# Designing a minibinder against a Bacillaceae PilZ domain protein

The binder covers a surface of strands and adjoining loops on a PilZ domain-containing protein from Bacillaceae, where prolines and other nonpolar residues lie among polar and charged ones. The 76-residue minibinder meets it with two helices and its loops. All structures and binding effects here are predicted by computation, with no experimental measurements behind them.

Target sequence: MHFKREEPFRFLFETPIVGTFSIAKYDNKEIDSKPGPLSVIDLSPKGIKIITPLDLPIFNHQIQLKISFYLNEKPIHITGLCVWKEKRHTEYLYGIEAFNDVEEQAILITELKTYAKKKRDTQ

Starting binder: NNFLNANEDPLEGLSKKQRKKQLKKFRKVLPEVEKKVKKYMKKFKKGEYDEKDVQKYVKYKKIYIKIKRAFKKEQQ

Backbone model:
């Protein structure tokens, strides 16, 4: 598995962050899906790796997810395209290529900085 | 909220006695929490779930992760 690494860092969570997702687009059509559960495994500026019990048909369809979770008090939203899938026992691991949404990225960076500061201060 | 992230001790700030007591409680409830997580995972795989099922799964999964992390930290 090869990643395009243009950024200097990748944030790995020792404990997965539990959150939710919805399908933002299905074959280029905006839809309003019911939410599904996920856990965030790792995070970088251009991508996110998640795991969920839900089997999404990304092989035959273009599926964009809106992913939501918390590191602190403010919700983080990441929208992106499912680019690969791997079965793990009773769950599925997905690689998501995040879109370059300036507002979403700004919130993410701020929350990551706050999270990193809290962790340093409690050590 | 998911403030119980990497490297954090879920039992931080507790005395040695309080930590031992809390870990004993976790051992007692862990089997039920595991059962709940598995129950909701089965619902998701069947496609037979609603938003309440998702909310309950998130609740129990967070508790499960907290418990597992507490045991892992205690072993270190």
């Amino acid at each position: 598995m090869h990643f395009k690494r243009e950024e200097p860092f990748r944030f790995l969570f020792e404990t997965p962050i539990v959150g939710t997702f919805s399908i933002a687009k299905y074959d280029n059509k905006e839809i309003d899906s019911k939410p599904g559960p996920l856990s965030v495994i790792d995070l970088s500026p251009k991508g996110i790796k998640i795991i969920t019990p839900l089997d999404l048909p990304i092989f035959n369809h273009q599926i964009q997810l809106k992913i939501s979770f918390y590191l602190n008090e403010k919700p983080i939203h990441i929208t992106g395209l499912c680019v690969w899938k791997e079965k793990r026992h009773t769950e599925y691991l997905y690689g998501i290529e995040a879109f370059n949404d300036v507002e979403e990225q700004a919130i993410l960076i701020t929350e990551l900085k706050t999270y990193a500061k809290k962790k340093r201060d409690t050590q | 909220n998911n403030f119980l992230n990497a490297n954090e001790d879920p039992l931080e700030g507790l005395s040695k006695k309080q930590r031992k007591k809390q870990l004993k409680k976790f051992r007692k409830v862990l089997p039920e929490v595991e059962k709940k997580v598995k129950k909701y995972m089965k619902k998701f795989k069947k496609g037979e779930y609603d938003e309440k099922d998702v909310q309950k799964y998130v609740k129990y999964k967070k508790i499960y992760i907290k418990i597992k992390r507490a045991f892992k930290k205690e072993q270190q």

Each mutant is compared with the reference, the best design so far, initially the starting binder. Residues belong to the binder unless marked as the target's.

## The loops and helix 2

What does E8L+E51G do?

Result: Computed binding goes down. Loop residue E8 only grazes target K119 and T122, while E51 in helix 2 rests against target P35. The mutant has no reliable placement. Glycine may loosen the helix, but neither swap is tested alone.

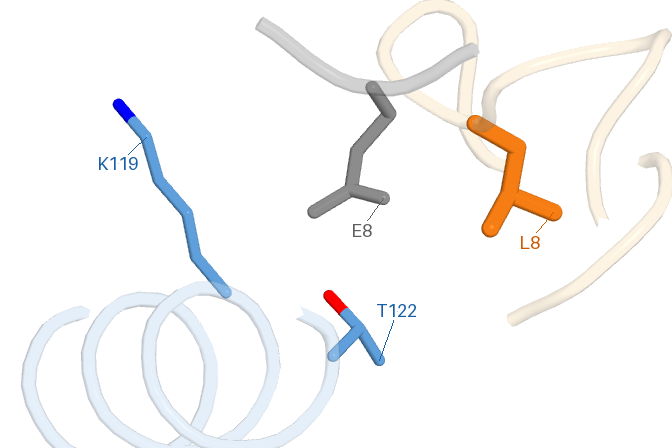
E8L overlaid on the reference pose near target K119 and T122, with the old side chain gray, the new one orange and target residues blue. These views use one predicted model apiece and draw its polar contacts as dashes; the text goes by what most predictions agree on, which may be fewer bonds.

How does V58M, in helix 2, fare?

Result: Predicted binding is about the same. Valine touches target V18, and the longer methionine also reaches target G19 and T20. Elsewhere, G47 gains a backbone hydrogen bond to target K34 and K61 a salt bridge to target E91, while Y49 leaves target L54. The added contacts bring no clear gain, and the reference stays.

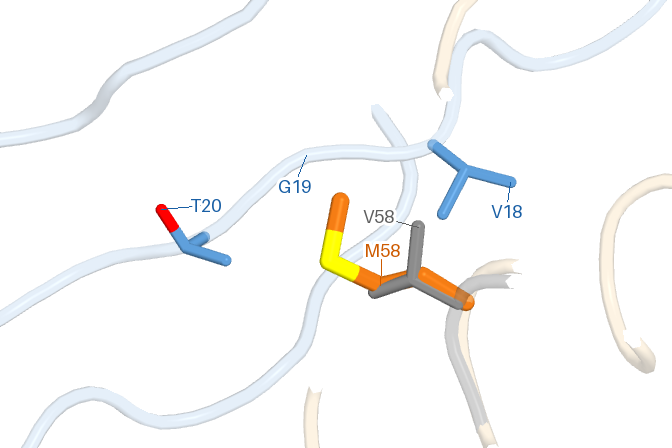
V58M beside target V18, G19 and T20.

What about V58I?

Result: The modelled interaction holds steady. Isoleucine, branched like valine, still meets only target V18. The G47 bond to target K34 appears again, but the swap is not kept.

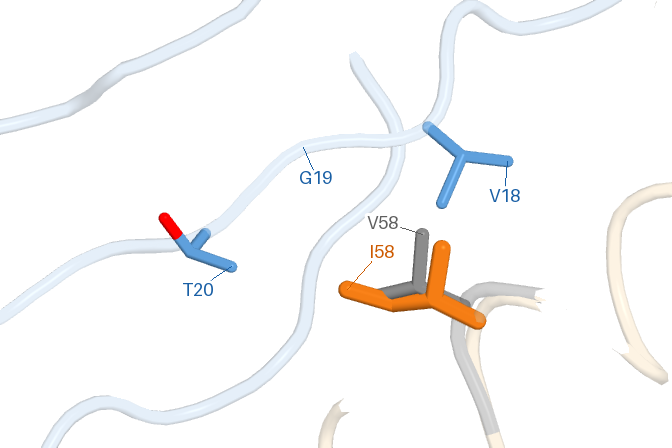
V58I beside target V18, G19 and T20.

What follows from Y49M+R69S?

Result: This mutant is a far poorer predicted binder, with no dependable pose. In the reference, loop residue Y49 lies against target K34 and L54, its backbone hydrogen-bonding to that lysine, and R69 in helix 2 bonds to target T15. Losing either the ring or the long polar side chain could be responsible.

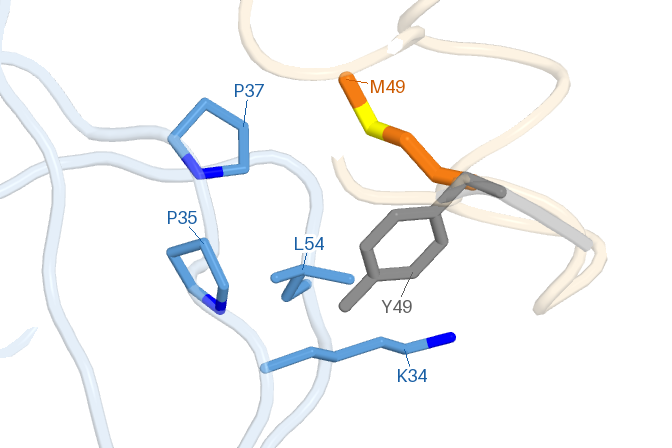
Y49M overlaid on the reference pose near target K34, P35, P37 and L54.

Does N2V+F3N, in the N-terminal loop, matter?

Result: Computed binding hardly moves, and the reference stands. Position 2 has no lasting contact either way, while F3N gives up packing against target L71, N72 and E73.

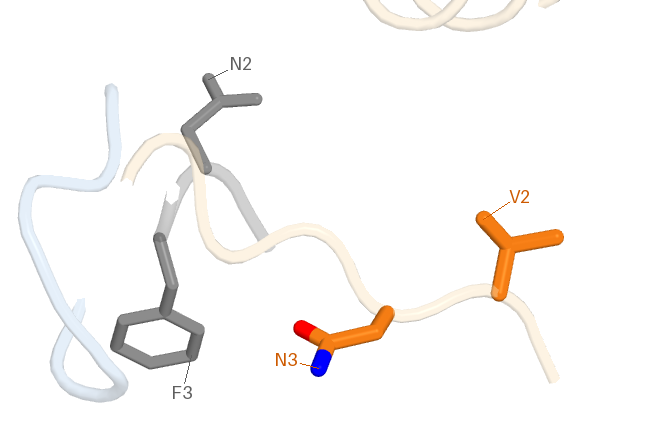
N2V+F3N, with the old binder overlaid on the new pose and no target residue close enough to draw.

And F3N alone?

Result: The swap is expected to be neutral and is not kept. The same packing disappears, suggesting that this ring contributes little.

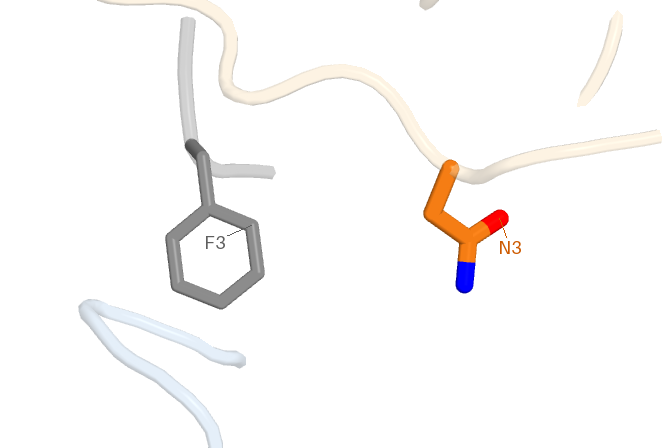
F3N, with the old binder overlaid on the new pose and no target residue nearby.

What is the effect of V54M, in helix 2?

Result: The modelled interaction gets weaker. Valine sits against target G36 and P37, whereas the mutant cannot be placed with confidence. A site so close to the target's backbone may lack room for a longer side chain.

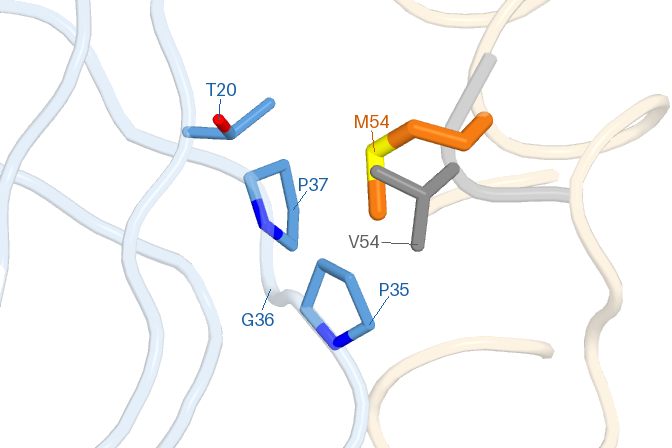
V54M near target T20, P35, G36 and P37.

What happens when E51R reverses a charge?

Result: It is predicted to destabilize the complex greatly, leaving the pose uncertain. Glutamate's packing against target P35 does not explain so large an effect, though repulsion between arginine and neighboring target K34 is possible.

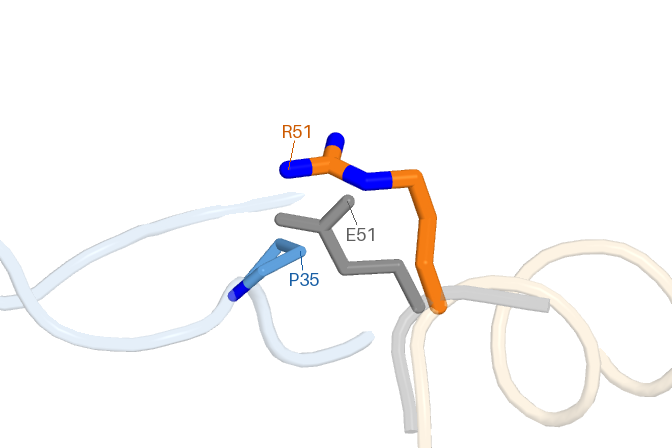
E51R beside target P35.

## Helix 1 and the middle of helix 2

How does F44I, in helix 1, compare?

Result: Computed binding goes up, and this mutant becomes the reference. Phenylalanine covers target P37, P53 and L54; isoleucine keeps the first and last. K45 now lies against target P53 and hydrogen-bonds to its backbone, G47 bonds to target K34, and Y49 loses target L54. The smaller side chain may let its neighbors settle closer.

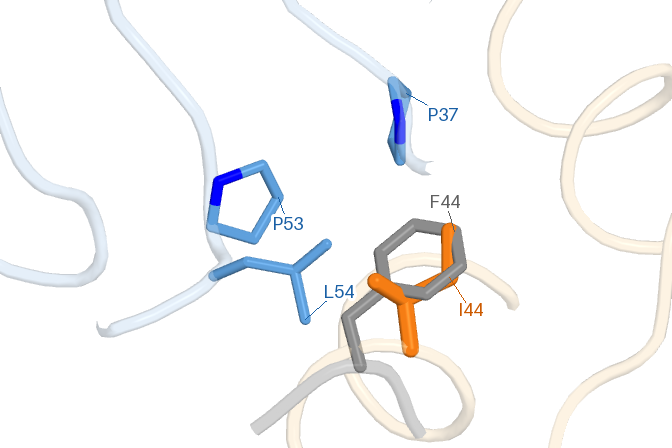
F44I among target P37, P53 and L54.

What does V58M+K62R do on this background?

Result: The pair is expected to help, and both swaps are carried forward. M58 extends from target V18 to target G19 and T20. R62 retains lysine's packing against target V18 and adds a hydrogen bond to its backbone. I44 picks up target P53, while E51 leaves target P35. The earlier neutral V58M hints that arginine matters, but K62R is not tested alone.

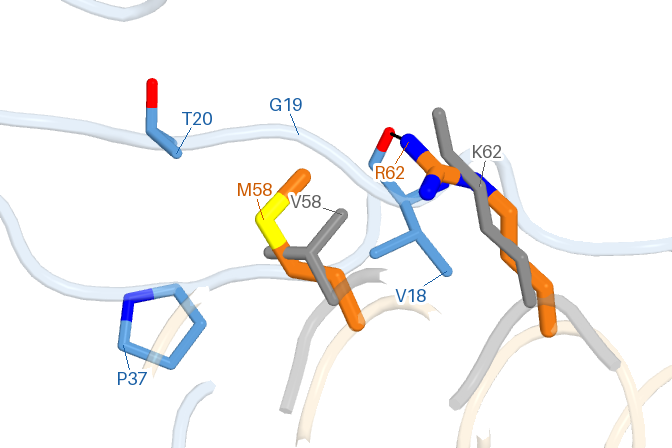
V58M+K62R near target V18, G19, T20 and P37.

How does N7S+R62L turn out?

Result: The mutant is a poorer predicted binder, and its pose shifts. Loop position 7 trades faint contacts with target E14 and Q123 for faint ones with target T15 and K119. Leucine still touches target V18, but its side chain cannot hydrogen-bond. That loss is a plausible cause, although N7S may contribute.

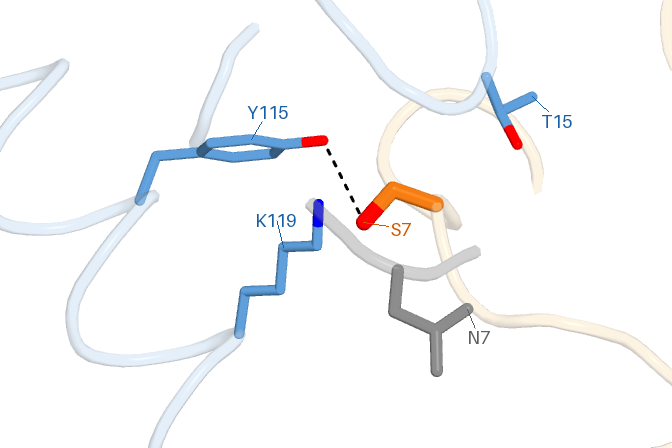
N7S near target T15, Y115 and K119, with the old binder overlaid on the new pose.

What comes of M58F?

Result: Computed binding goes down sharply. The ring keeps target V18 but exchanges target G19 and T20 for target P37. The binder shifts, R62 loses its hold on target V18, and I65 leaves target P16. A rigid ring probably cannot lie along this strand as flexible methionine does.

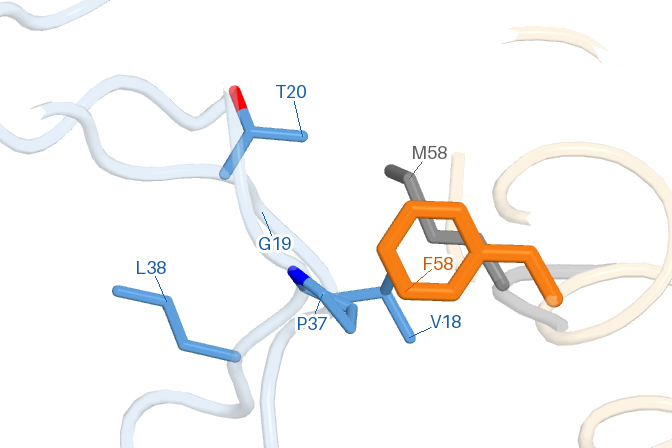
M58F near target V18, G19, T20 and P37.

## Along helix 2 and the N-terminal loop

What does E12H+I65F change?

Result: The modelled interaction gets stronger, making this the reference. In the loop, H12 preserves glutamate's contacts with target T122 and Q123 and adds a hydrogen bond to that threonine's backbone. In helix 2, I65 touches target T15 and P16, whereas F65 spreads over target P16, V18 and S39. The new bond, the broader packing or both could account for the gain.

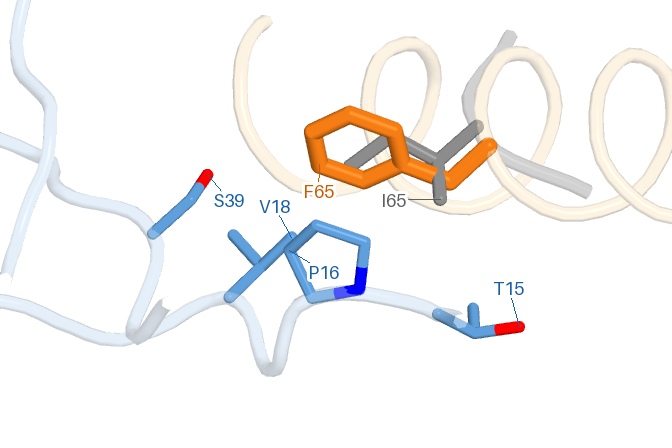
I65F near target T15, P16, V18 and S39.

Does R69Y make a difference?

Result: Predicted binding stays level, so R69 remains. Arginine by now forms a salt bridge with target E14; tyrosine keeps the packing there and substitutes a hydrogen bond. The pose shifts, costing E8 its bond to target T15 and H12 its contact with target Q123.

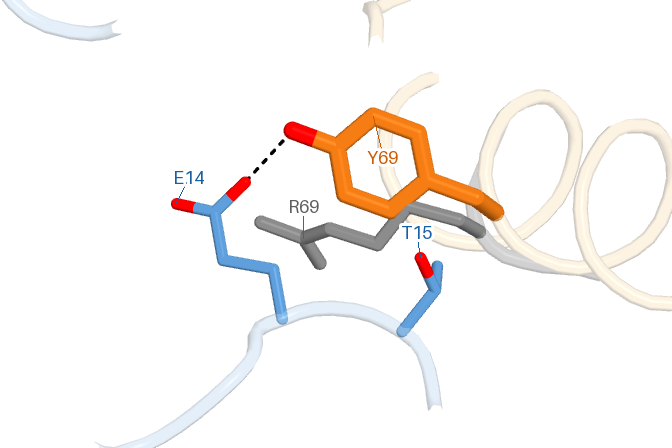
R69Y beside target E14 and T15.

Where does K61N lead?

Result: The swap is expected to hurt badly. Lysine lies against target V18 and pairs with target E91, whereas the short, neutral asparagine only skims target V18 and S39. R62 also loses its bond to the target backbone. Both reach and charge appear useful here.

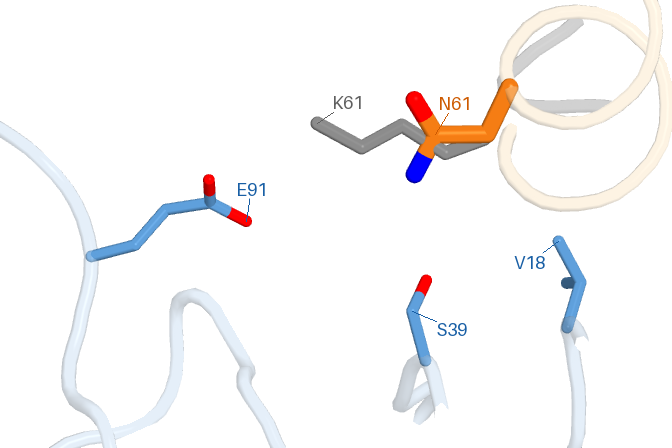
K61N near target V18, S39 and E91.

What about Y57N, one helical turn away?

Result: The modelled interaction gets much weaker, and no trustworthy pose emerges. Tyrosine rests against target P37 and P53 and hydrogen-bonds to target E91. Aromatic rings pack well with prolines, and asparagine is probably too small to span these partners.

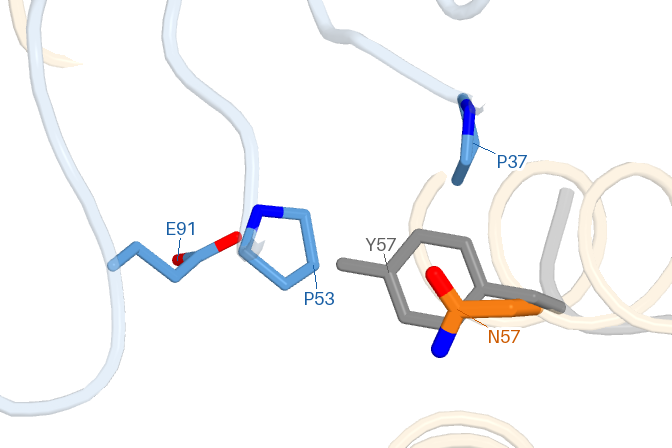
Y57N overlaid on the reference pose near target P37, P53 and E91.

How does F3D affect the complex?

Result: Computed binding is essentially unchanged, and F3 stays. Phenylalanine touches target F9 in this reference, while aspartate finds no consistent partner. As with F3N, the ring seems dispensable.

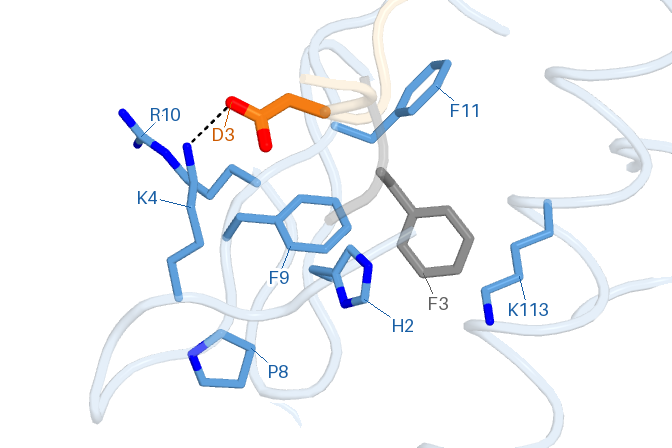
F3D near target P8, F9, R10 and F11.

What happens with Y57W+M58Y?

Result: The pair is predicted to destabilize the complex severely, leaving its arrangement unresolved. Bulkier residues replace Y57, which links target P37, P53 and E91, and M58, which follows target V18 through T20. Crowding at 58 would agree with M58F, but tryptophan's share is unknown.

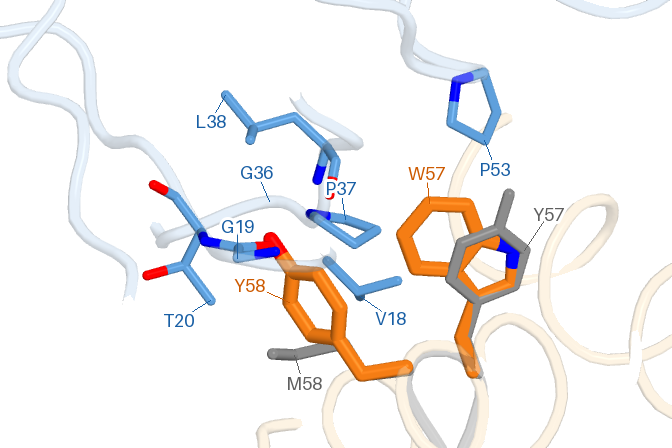
Y57W+M58Y overlaid on the reference pose near target V18, G19, T20, P37 and P53.

## The whole interface

The best design carries E12H+F44I+V58M+K62R+I65F. It is a far better predicted binder than the start, with a confidently modelled interface.

Final binder: NNFLNANEDPLHGLSKKQRKKQLKKFRKVLPEVEKKVKKYMKKIKKGEYDEKDVQKYMKYKRIYFKIKRAFKKEQQ

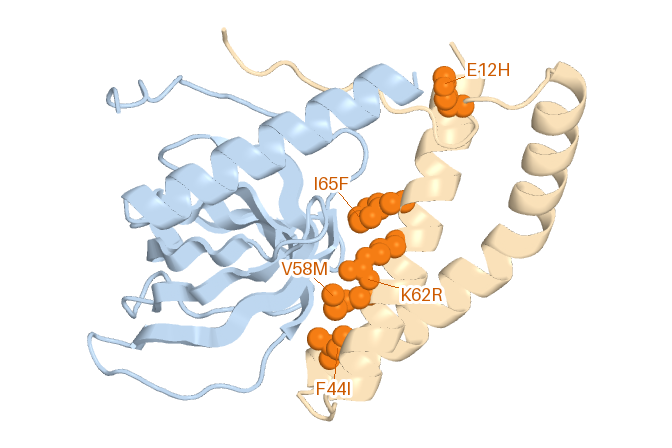
The final complex, with the target pale blue, the binder pale orange and side chains that differ from the start as orange spheres.

The predictions favor closely fitted packing around target P37, P53 and L54, with isoleucine at binder position 44, compact valine at 54, and tyrosine at 57, which also bonds to target E91. Around target V18, they favor a nonaromatic hydrophobic residue at 58 and a long, positive lysine at 61. Arginine at 62, phenylalanine at 65 and, beside target T122, histidine at 12 are favored too, though only through paired swaps.

Position 3 tolerates polar replacements, and position 69 accepts arginine or tyrosine. The predictions argue against a ring at 58, methionine at 54, asparagine at 57 or 61, and arginine at 51. With less certainty about the individual swaps, they also favor keeping the ring at 49 and a hydrogen-bond donor at 62.